Scientist: The target is human RNA-binding protein 26 (RBM26): TKLELRKVPPELNNISKLNEHFSRFGTLVNLQVAYNGDPEGALIQFATYEEAKKAISSTEAVLNNRFIKVYWHRE

The starting antibody Fv, numbered sequentially along each chain, is: VH: QVQLQESGAGLVKPSETLSLTCGVAGGSFSGYYWSWIRQPPGKGLEWIGEIYHSGSTNYNPSLKSRVTISVDTSKSQFSLKLSSVTAADTAVYYCARDAFFDYTDTGWFDYWGQGTLVTVSS VL: DIQMTQSPSILSASVGDRVTITCRASQSISSWLAWYQQKPGKAPTLVIYDASSLESGVPSRFSGTESGTEFTLTISSLQPDDFATYYCQQYDRYPLTFGQGTKLEIK

Folding the sequences together gives this model.
Amino acid sequence: TKLELRKVPPELNNISKLNEHFSRFGTLVNLQVAYNGDPEGALIQFATYEEAKKAISSTEAVLNNRFIKVYWHRE
Amino acid sequence: QVQLQESGAGLVKPSETLSLTCGVAGGSFSGYYWSWIRQPPGKGLEWIGEIYHSGSTNYNPSLKSRVTISVDTSKSQFSLKLSSVTAADTAVYYCARDAFFDYTDTGWFDYWGQGTLVTVSS
Amino acid sequence: DIQMTQSPSILSASVGDRVTITCRASQSISSWLAWYQQKPGKAPTLVIYDASSLESGVPSRFSGTESGTEFTLTISSLQPDDFATYYCQQYDRYPLTFGQGTKLEIK
Repeated sequence: TKLELRKVPPELNNISKLNEHFSRFGTLVNLQVAYNGDPEGALIQFATYEEAKKAISSTEAVLNNRFIKVYWHRE
Repeated sequence: QVQLQESGAGLVKPSETLSLTCGVAGGSFSGYYWSWIRQPPGKGLEWIGEIYHSGSTNYNPSLKSRVTISVDTSKSQFSLKLSSVTAADTAVYYCARDAFFDYTDTGWFDYWGQGTLVTVSS
Repeated sequence: DIQMTQSPSILSASVGDRVTITCRASQSISSWLAWYQQKPGKAPTLVIYDASSLESGVPSRFSGTESGTEFTLTISSLQPDDFATYYCQQYDRYPLTFGQGTKLEIK
């Protein structure tokens, strides 16, 4: 249910911006910016797997920046 | 195969607007990024900006205040307008297809138009 | 912005030579680098993508390698058709940027 973002421009790596984009795919239960000490990293957690799958399968560029990378989070 | 062709006026007066259109044939327009790239005579390449079929754009910050890229998906065309031109904007202008992407495989140009020289002269 | 610096600017070589062209990125770009060939009066054509992957139809004498932020295009045995200008381009992040070019000339 967790997605990890990489290469988010620091000026866009904030809760408001990420919530605006990702809430379209489902209910966000956790959102962390600058994840794991990376100013370009973020963690996005949805309430369900299907919502997370919908988000990672989307061809829509995150924050209009197609170089932002989205991965399944591994514990 | 995909073919791209630039068209527009080859001579533009200083302070006016450079306007070009790229026609795309022989492939799908949707699902790709489409870019304008320029090359001043005898010099290197500069990425101007891009557009997705949705109309979403990204521009080189060095040109952002003067650039508008637009798309007409019904005609499989996209266009460039560059305002307030000077002699420094004299260049060969190319349109190009950015390769089809997922999150790991995007950002290089697999098809290019032949290029069109635009001269800015009083 | 990520600056791409190519060396040398001009390379003179003979048919049959092994040649290398270098491109250095101002910061890490992973493997997100392409090489293009451009002949006078023509548009660039893609040679290498993802630092080392050969584009379809490009002769196997072309190869690409990477080490850190340094990328190398190698032509193992230079042919007459290979005399051209070569550009690298990064696609790790906006804006997309090109190296200044390396002109490969006949000696």

All structures and binding effects here are model predictions, so experiments might show something different.

What happens with heavy-chain S56T and F101Q plus light-chain Y94L?

Colleague: Heavy-chain S56 grazes target N64, and F101 has no lasting contact. Light-chain Y94 lies against target N65 and F67 and hydrogen-bonds to R66. The mutant ranks far worse than the starting design, which remains the parent. No reliable pose emerges. Losing the tyrosine is a plausible cause, though not an isolated one.

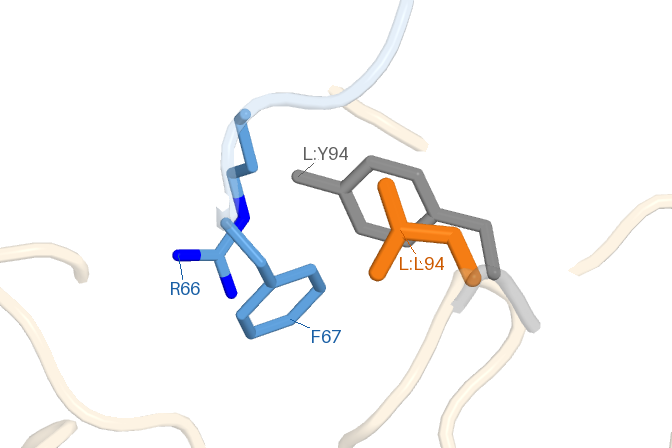
Light-chain Y94L near target R66 and F67, with the old binder overlaid on the new pose, old side chain gray, new orange and target residues blue. Each close-up shows one of several predicted models, with close polar atoms joined by dashes; the text goes by what most predictions agree on, which may be fewer bonds.

Scientist: What about heavy-chain S56N, D98S and A99P?

Colleague: S56 brushes target N64, D98 forms a salt bridge with target R66, and A99 has no stable contact. This combination ranks far higher and becomes the parent. N56 rests against target N64, while S98 hydrogen-bonds to target R66 and P99 grazes it. Heavy-chain Y52, F100 and Y103 gain contacts with target T59, A61 and I56, respectively, although light-chain D92 and Y94 lose hydrogen bonds. Proline may help shape CDR-H3 to fit, but no single substitution can take the credit.

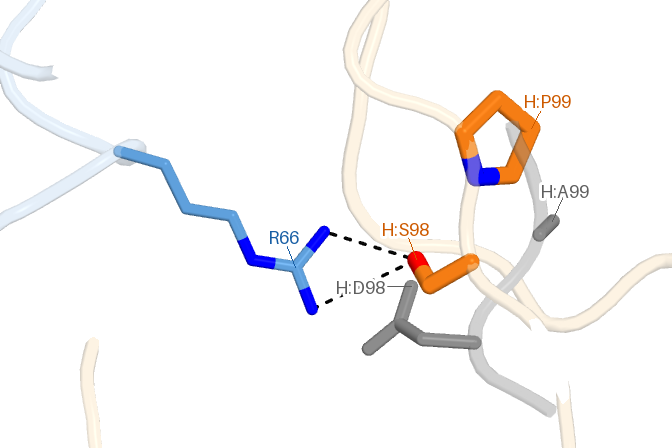
Heavy-chain D98S and A99P beside target R66.

Scientist: And heavy-chain Y103F and T106I with light-chain Y94F?

Colleague: Heavy-chain Y103 sits among target I56, E60, A61, V62 and V70, hydrogen-bonding to the E60 backbone. Heavy-chain T106 touches target R66 and F67, hydrogen-bonding to the arginine, and light-chain Y94 touches target N65 and F67. The calculation strongly disfavors this mutant. The pose shifts: F103 moves to target T59, I106 makes a backbone hydrogen bond to target R66, and F94 keeps its neighbors and adds R66. Heavy-chain Y52 and S98 lose hydrogen bonds. Each substitution removes a hydroxyl, and those groups may help position the loops.

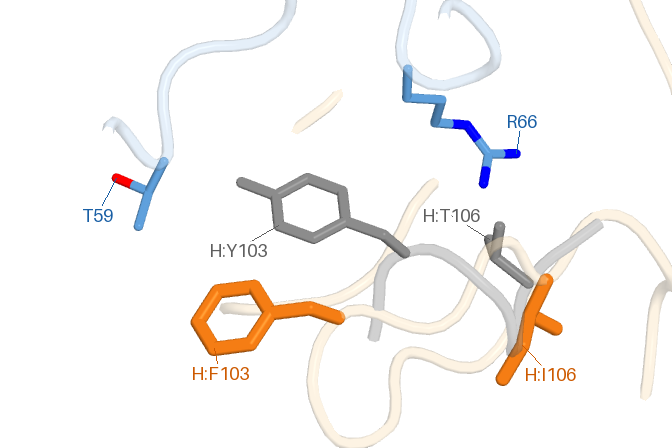
Heavy-chain Y103F and T106I with target T59 and R66, the old binder overlaid on the new pose.

Scientist: How do heavy-chain N56S and D105G with light-chain S30D fare?

Colleague: N56 contacts target N64, D105 has no regular partner, and S30 just reaches target K7. The mutant ranks better and is carried forward. Light-chain D30 forms a salt bridge with target K7, and heavy-chain Y103 gains contact with target K69. S56 only skims target N64, and G105 stays unengaged. The added charge pair is a likely contributor.

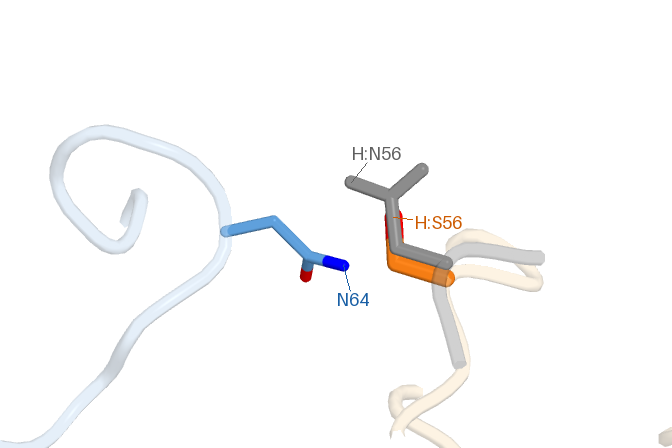
Heavy-chain N56S beside target N64.

Scientist: What of heavy-chain E50Q with light-chain D92I and Y94L?

Colleague: E50 and D92 form salt bridges with target R66 and K7, respectively, and Y94 leans on target N65 and F67. This set is computed to be very unfavorable, with no trustworthy pose. Removing both acids and the aromatic ring probably strips away too much support.

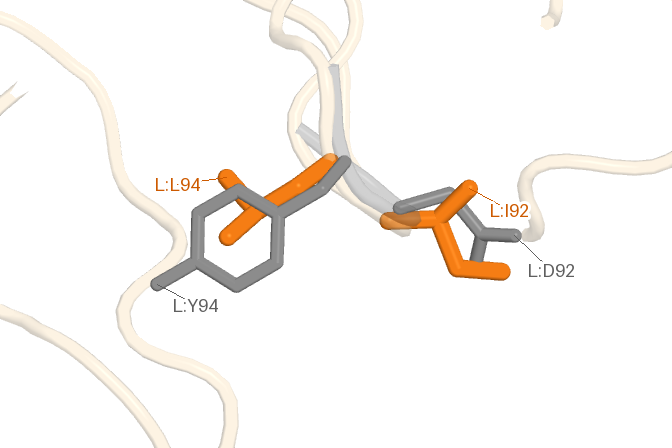
Light-chain Y94L and D92I, with the old binder overlaid on the new pose.

Scientist: And heavy-chain E50Y, T57Y and Y103M with light-chain D92W?

Colleague: E50 and D92 hold those same salt bridges, T57 makes a backbone hydrogen bond to target N64, and Y103 covers the patch around target I56 and V70. The mutant ranks far lower and cannot be placed with confidence. Bulky neutral rings may be poor replacements for acids facing positive charges, though the other substitutions could matter too.

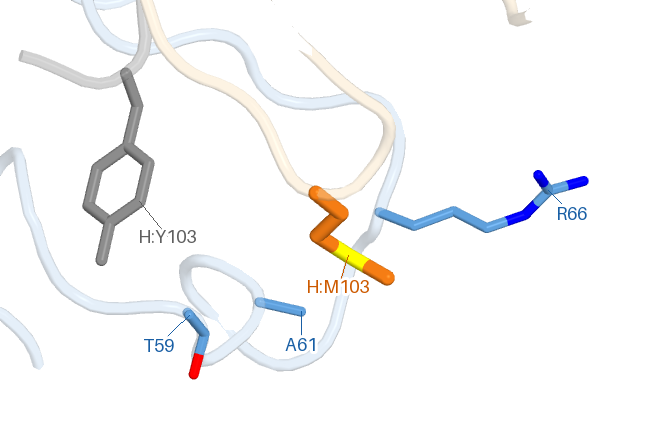
Heavy-chain Y103M with target T59, A61 and R66, the old binder overlaid on the new pose.

Scientist: What about heavy-chain G31R, S54T, F101Y and G105D with light-chain D50K?

Colleague: F101 grazes target T59, and the others have no persistent contact. The mutant ranks slightly better, making it the parent. Among the new residues, only R31 engages the target, lying against T59, which might explain the small gain.

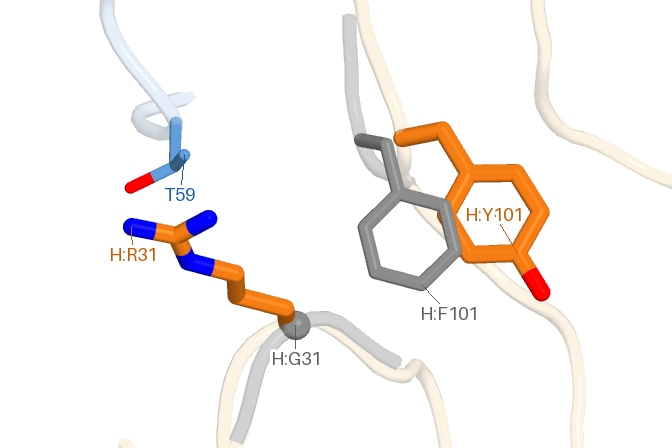
Heavy-chain G31R and F101Y near target T59.

Scientist: What does heavy-chain D102S do alone?

Colleague: D102 has no stable target contact. The ranking hardly moves, so the parent stays. S102 also finds no partner, and heavy-chain F100 loses contact with target R66 at no evident cost.

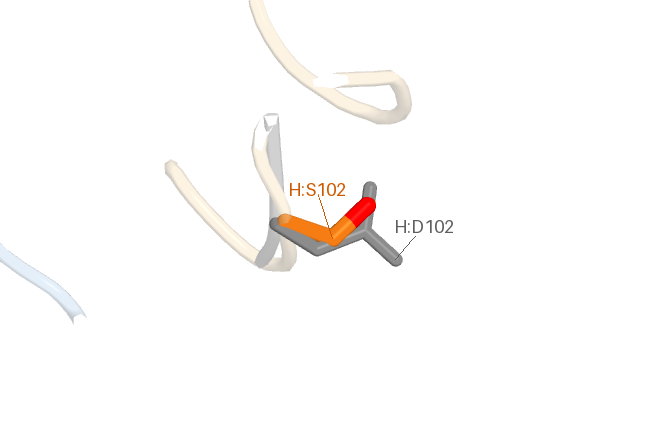
Heavy-chain D102S, with no target residue close enough to draw.

Scientist: And heavy-chain H53Y together with D102S?

Colleague: Neither original residue holds the target. This mutant ranks about level with the parent and is not kept. Y53 skims target T59 and E60, perhaps too lightly to matter. Heavy-chain Y103 picks up target S58, while F100 again loses target R66.

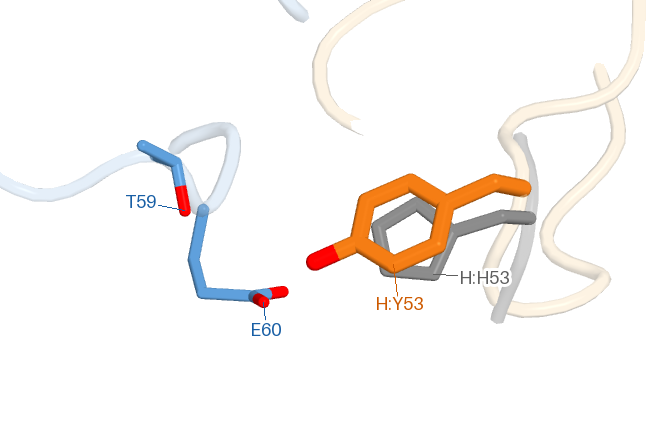
Heavy-chain H53Y near target T59 and E60.

Scientist: How about heavy-chain R31N with light-chain K50D?

Colleague: R31 rests on target T59, and K50 has no regular partner. The pair is computed to be roughly neutral, leaving the parent in place. N31 still touches target T59 and D50 stays unengaged, suggesting that this contact does not need arginine. Heavy-chain T104 gains packing against target K69, while T106 loses it against target R66.

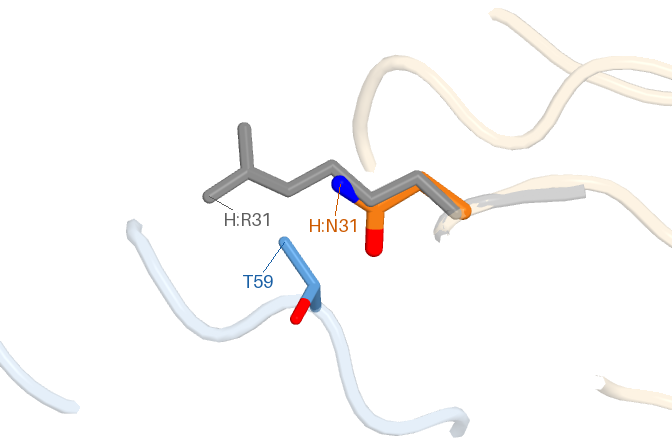
Heavy-chain R31N beside target T59.

Scientist: What happens with heavy-chain E50D?

Colleague: E50 forms a salt bridge with target R66. The substitution is disfavored by the calculation. D50 keeps the bridge and light-chain Y94 gains contacts with that arginine, but heavy-chain N58 loses its hydrogen bond to the target N64 backbone. The shorter acid may force a local adjustment to reach its partner.

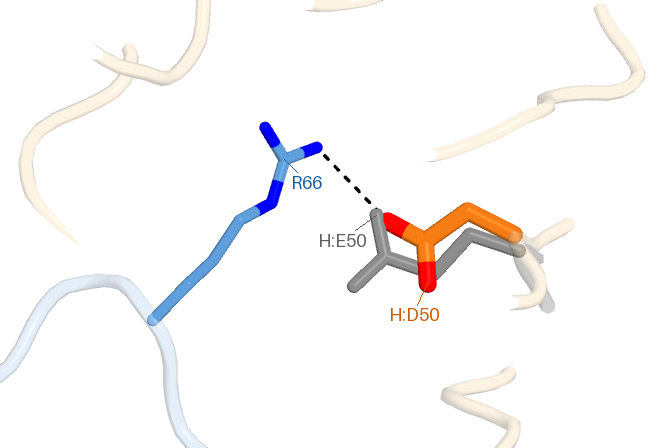
Heavy-chain E50D beside target R66.

Scientist: And heavy-chain R31N and D102S with light-chain K50D?

Colleague: R31 touches target T59, while D102 and K50 lack lasting contacts. The mutant ranks higher and becomes the parent. N31 now hydrogen-bonds to target T59 as well as resting on it, and the other two remain unengaged. An amide suits threonine's polar groups, so that bond may help. The contacts do not explain why it takes this combination, whose parts are neutral separately.

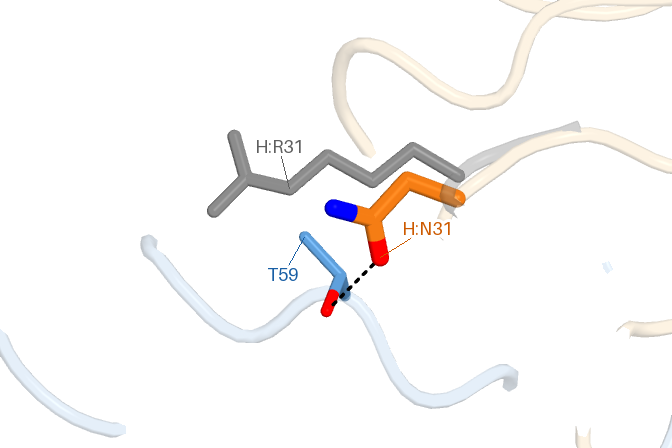
Heavy-chain R31N with target T59.

Scientist: What about heavy-chain T54S?

Colleague: T54 makes no persistent target contact. The ranking is essentially unchanged, and threonine stays. Serine makes none either, so the methyl group seems unimportant.

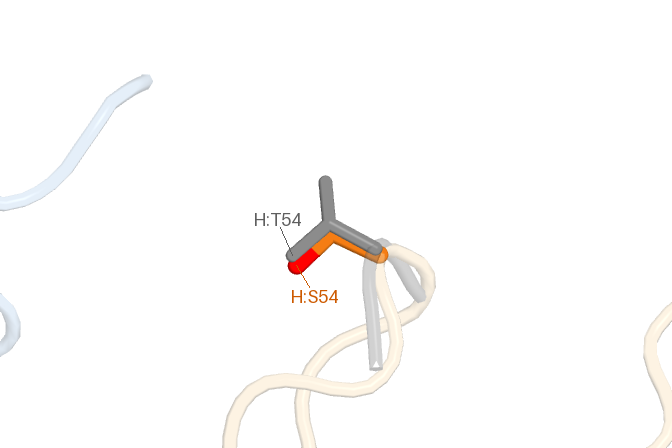
Heavy-chain T54S, with no target residue near enough to show.

Scientist: How do heavy-chain Y33Q and Y52T fare?

Colleague: Y33 lies against target R66, and Y52 hydrogen-bonds to the target T59 backbone. The pair is computed to be unfavorable. Q33 still touches target R66, but T52 loses contact, probably because it is too short. Heavy-chain N31 and Y103 also lose some packing.

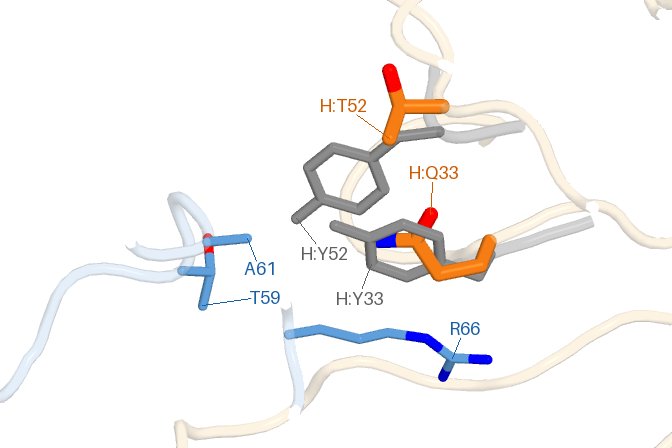
Heavy-chain Y33Q and Y52T with target T59, A61 and R66.

Scientist: And heavy-chain Y103H with T104F?

Colleague: Y103 covers target I56, E60, A61, V62, K69 and V70, with backbone-mediated hydrogen bonds to E60 and K69. T104 touches target Y71. The mutant ranks worse. H103 keeps the target K69 bond and V70 contact and hydrogen-bonds to the I56 backbone, but loses the rest. F104 touches target K69 and Y71, while heavy-chain N31 lets go of target T59. Histidine probably covers this largely nonpolar patch less well, though its effect is not isolated.

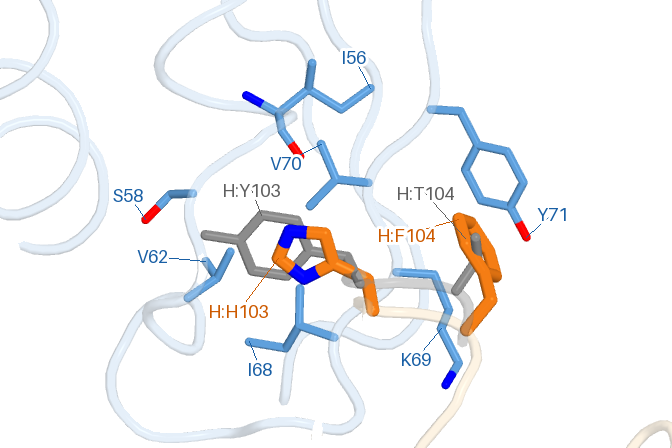
Heavy-chain Y103H and T104F among target I56, V62, K69, V70 and Y71.

Scientist: Which design ranks highest overall?

Colleague: The one carrying heavy-chain G31N, S54T, D98S, A99P, F101Y and D102S with light-chain S30D. It ranks far better than the start and has a confidently predicted interface: VH: QVQLQESGAGLVKPSETLSLTCGVAGGSFSNYYWSWIRQPPGKGLEWIGEIYHTGSTNYNPSLKSRVTISVDTSKSQFSLKLSSVTAADTAVYYCARSPFYSYTDTGWFDYWGQGTLVTVSS VL: DIQMTQSPSILSASVGDRVTITCRASQSIDSWLAWYQQKPGKAPTLVIYDASSLESGVPSRFSGTESGTEFTLTISSLQPDDFATYYCQQYDRYPLTFGQGTKLEIK

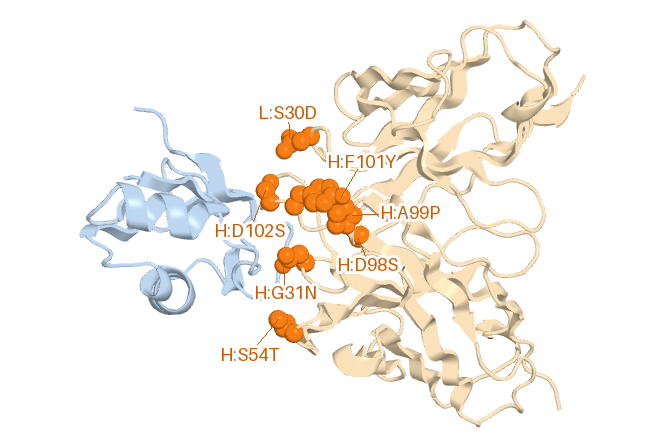
The whole final complex, target pale blue and binder pale orange, with side chains that differ from the start as orange spheres.

Scientist: So what does this target want from a binder?

Colleague: The predictions favor surrounding target R66 with heavy-chain glutamate at 50, tyrosine at 33 and small hydroxyl side chains at 98 and 106, with proline at 99 alongside. Heavy-chain Y103 and F100 supply aromatic cover around target A61. Heavy-chain N31 and Y52 hydrogen-bond to target T59, as T57 and N58 do to target N64.

On the light chain, they favor acids at 30 and 92 for target K7, arginine at 93 for target E40, and the aromatic or nonpolar Y91, Y94 and L96 against target F67.

They argue against shortening heavy-chain E50, even with its charge intact. Mutants replacing heavy-chain Y33, Y52 or Y103, or light-chain D92 or Y94, also rank lower, although that evidence comes only from combined substitutions.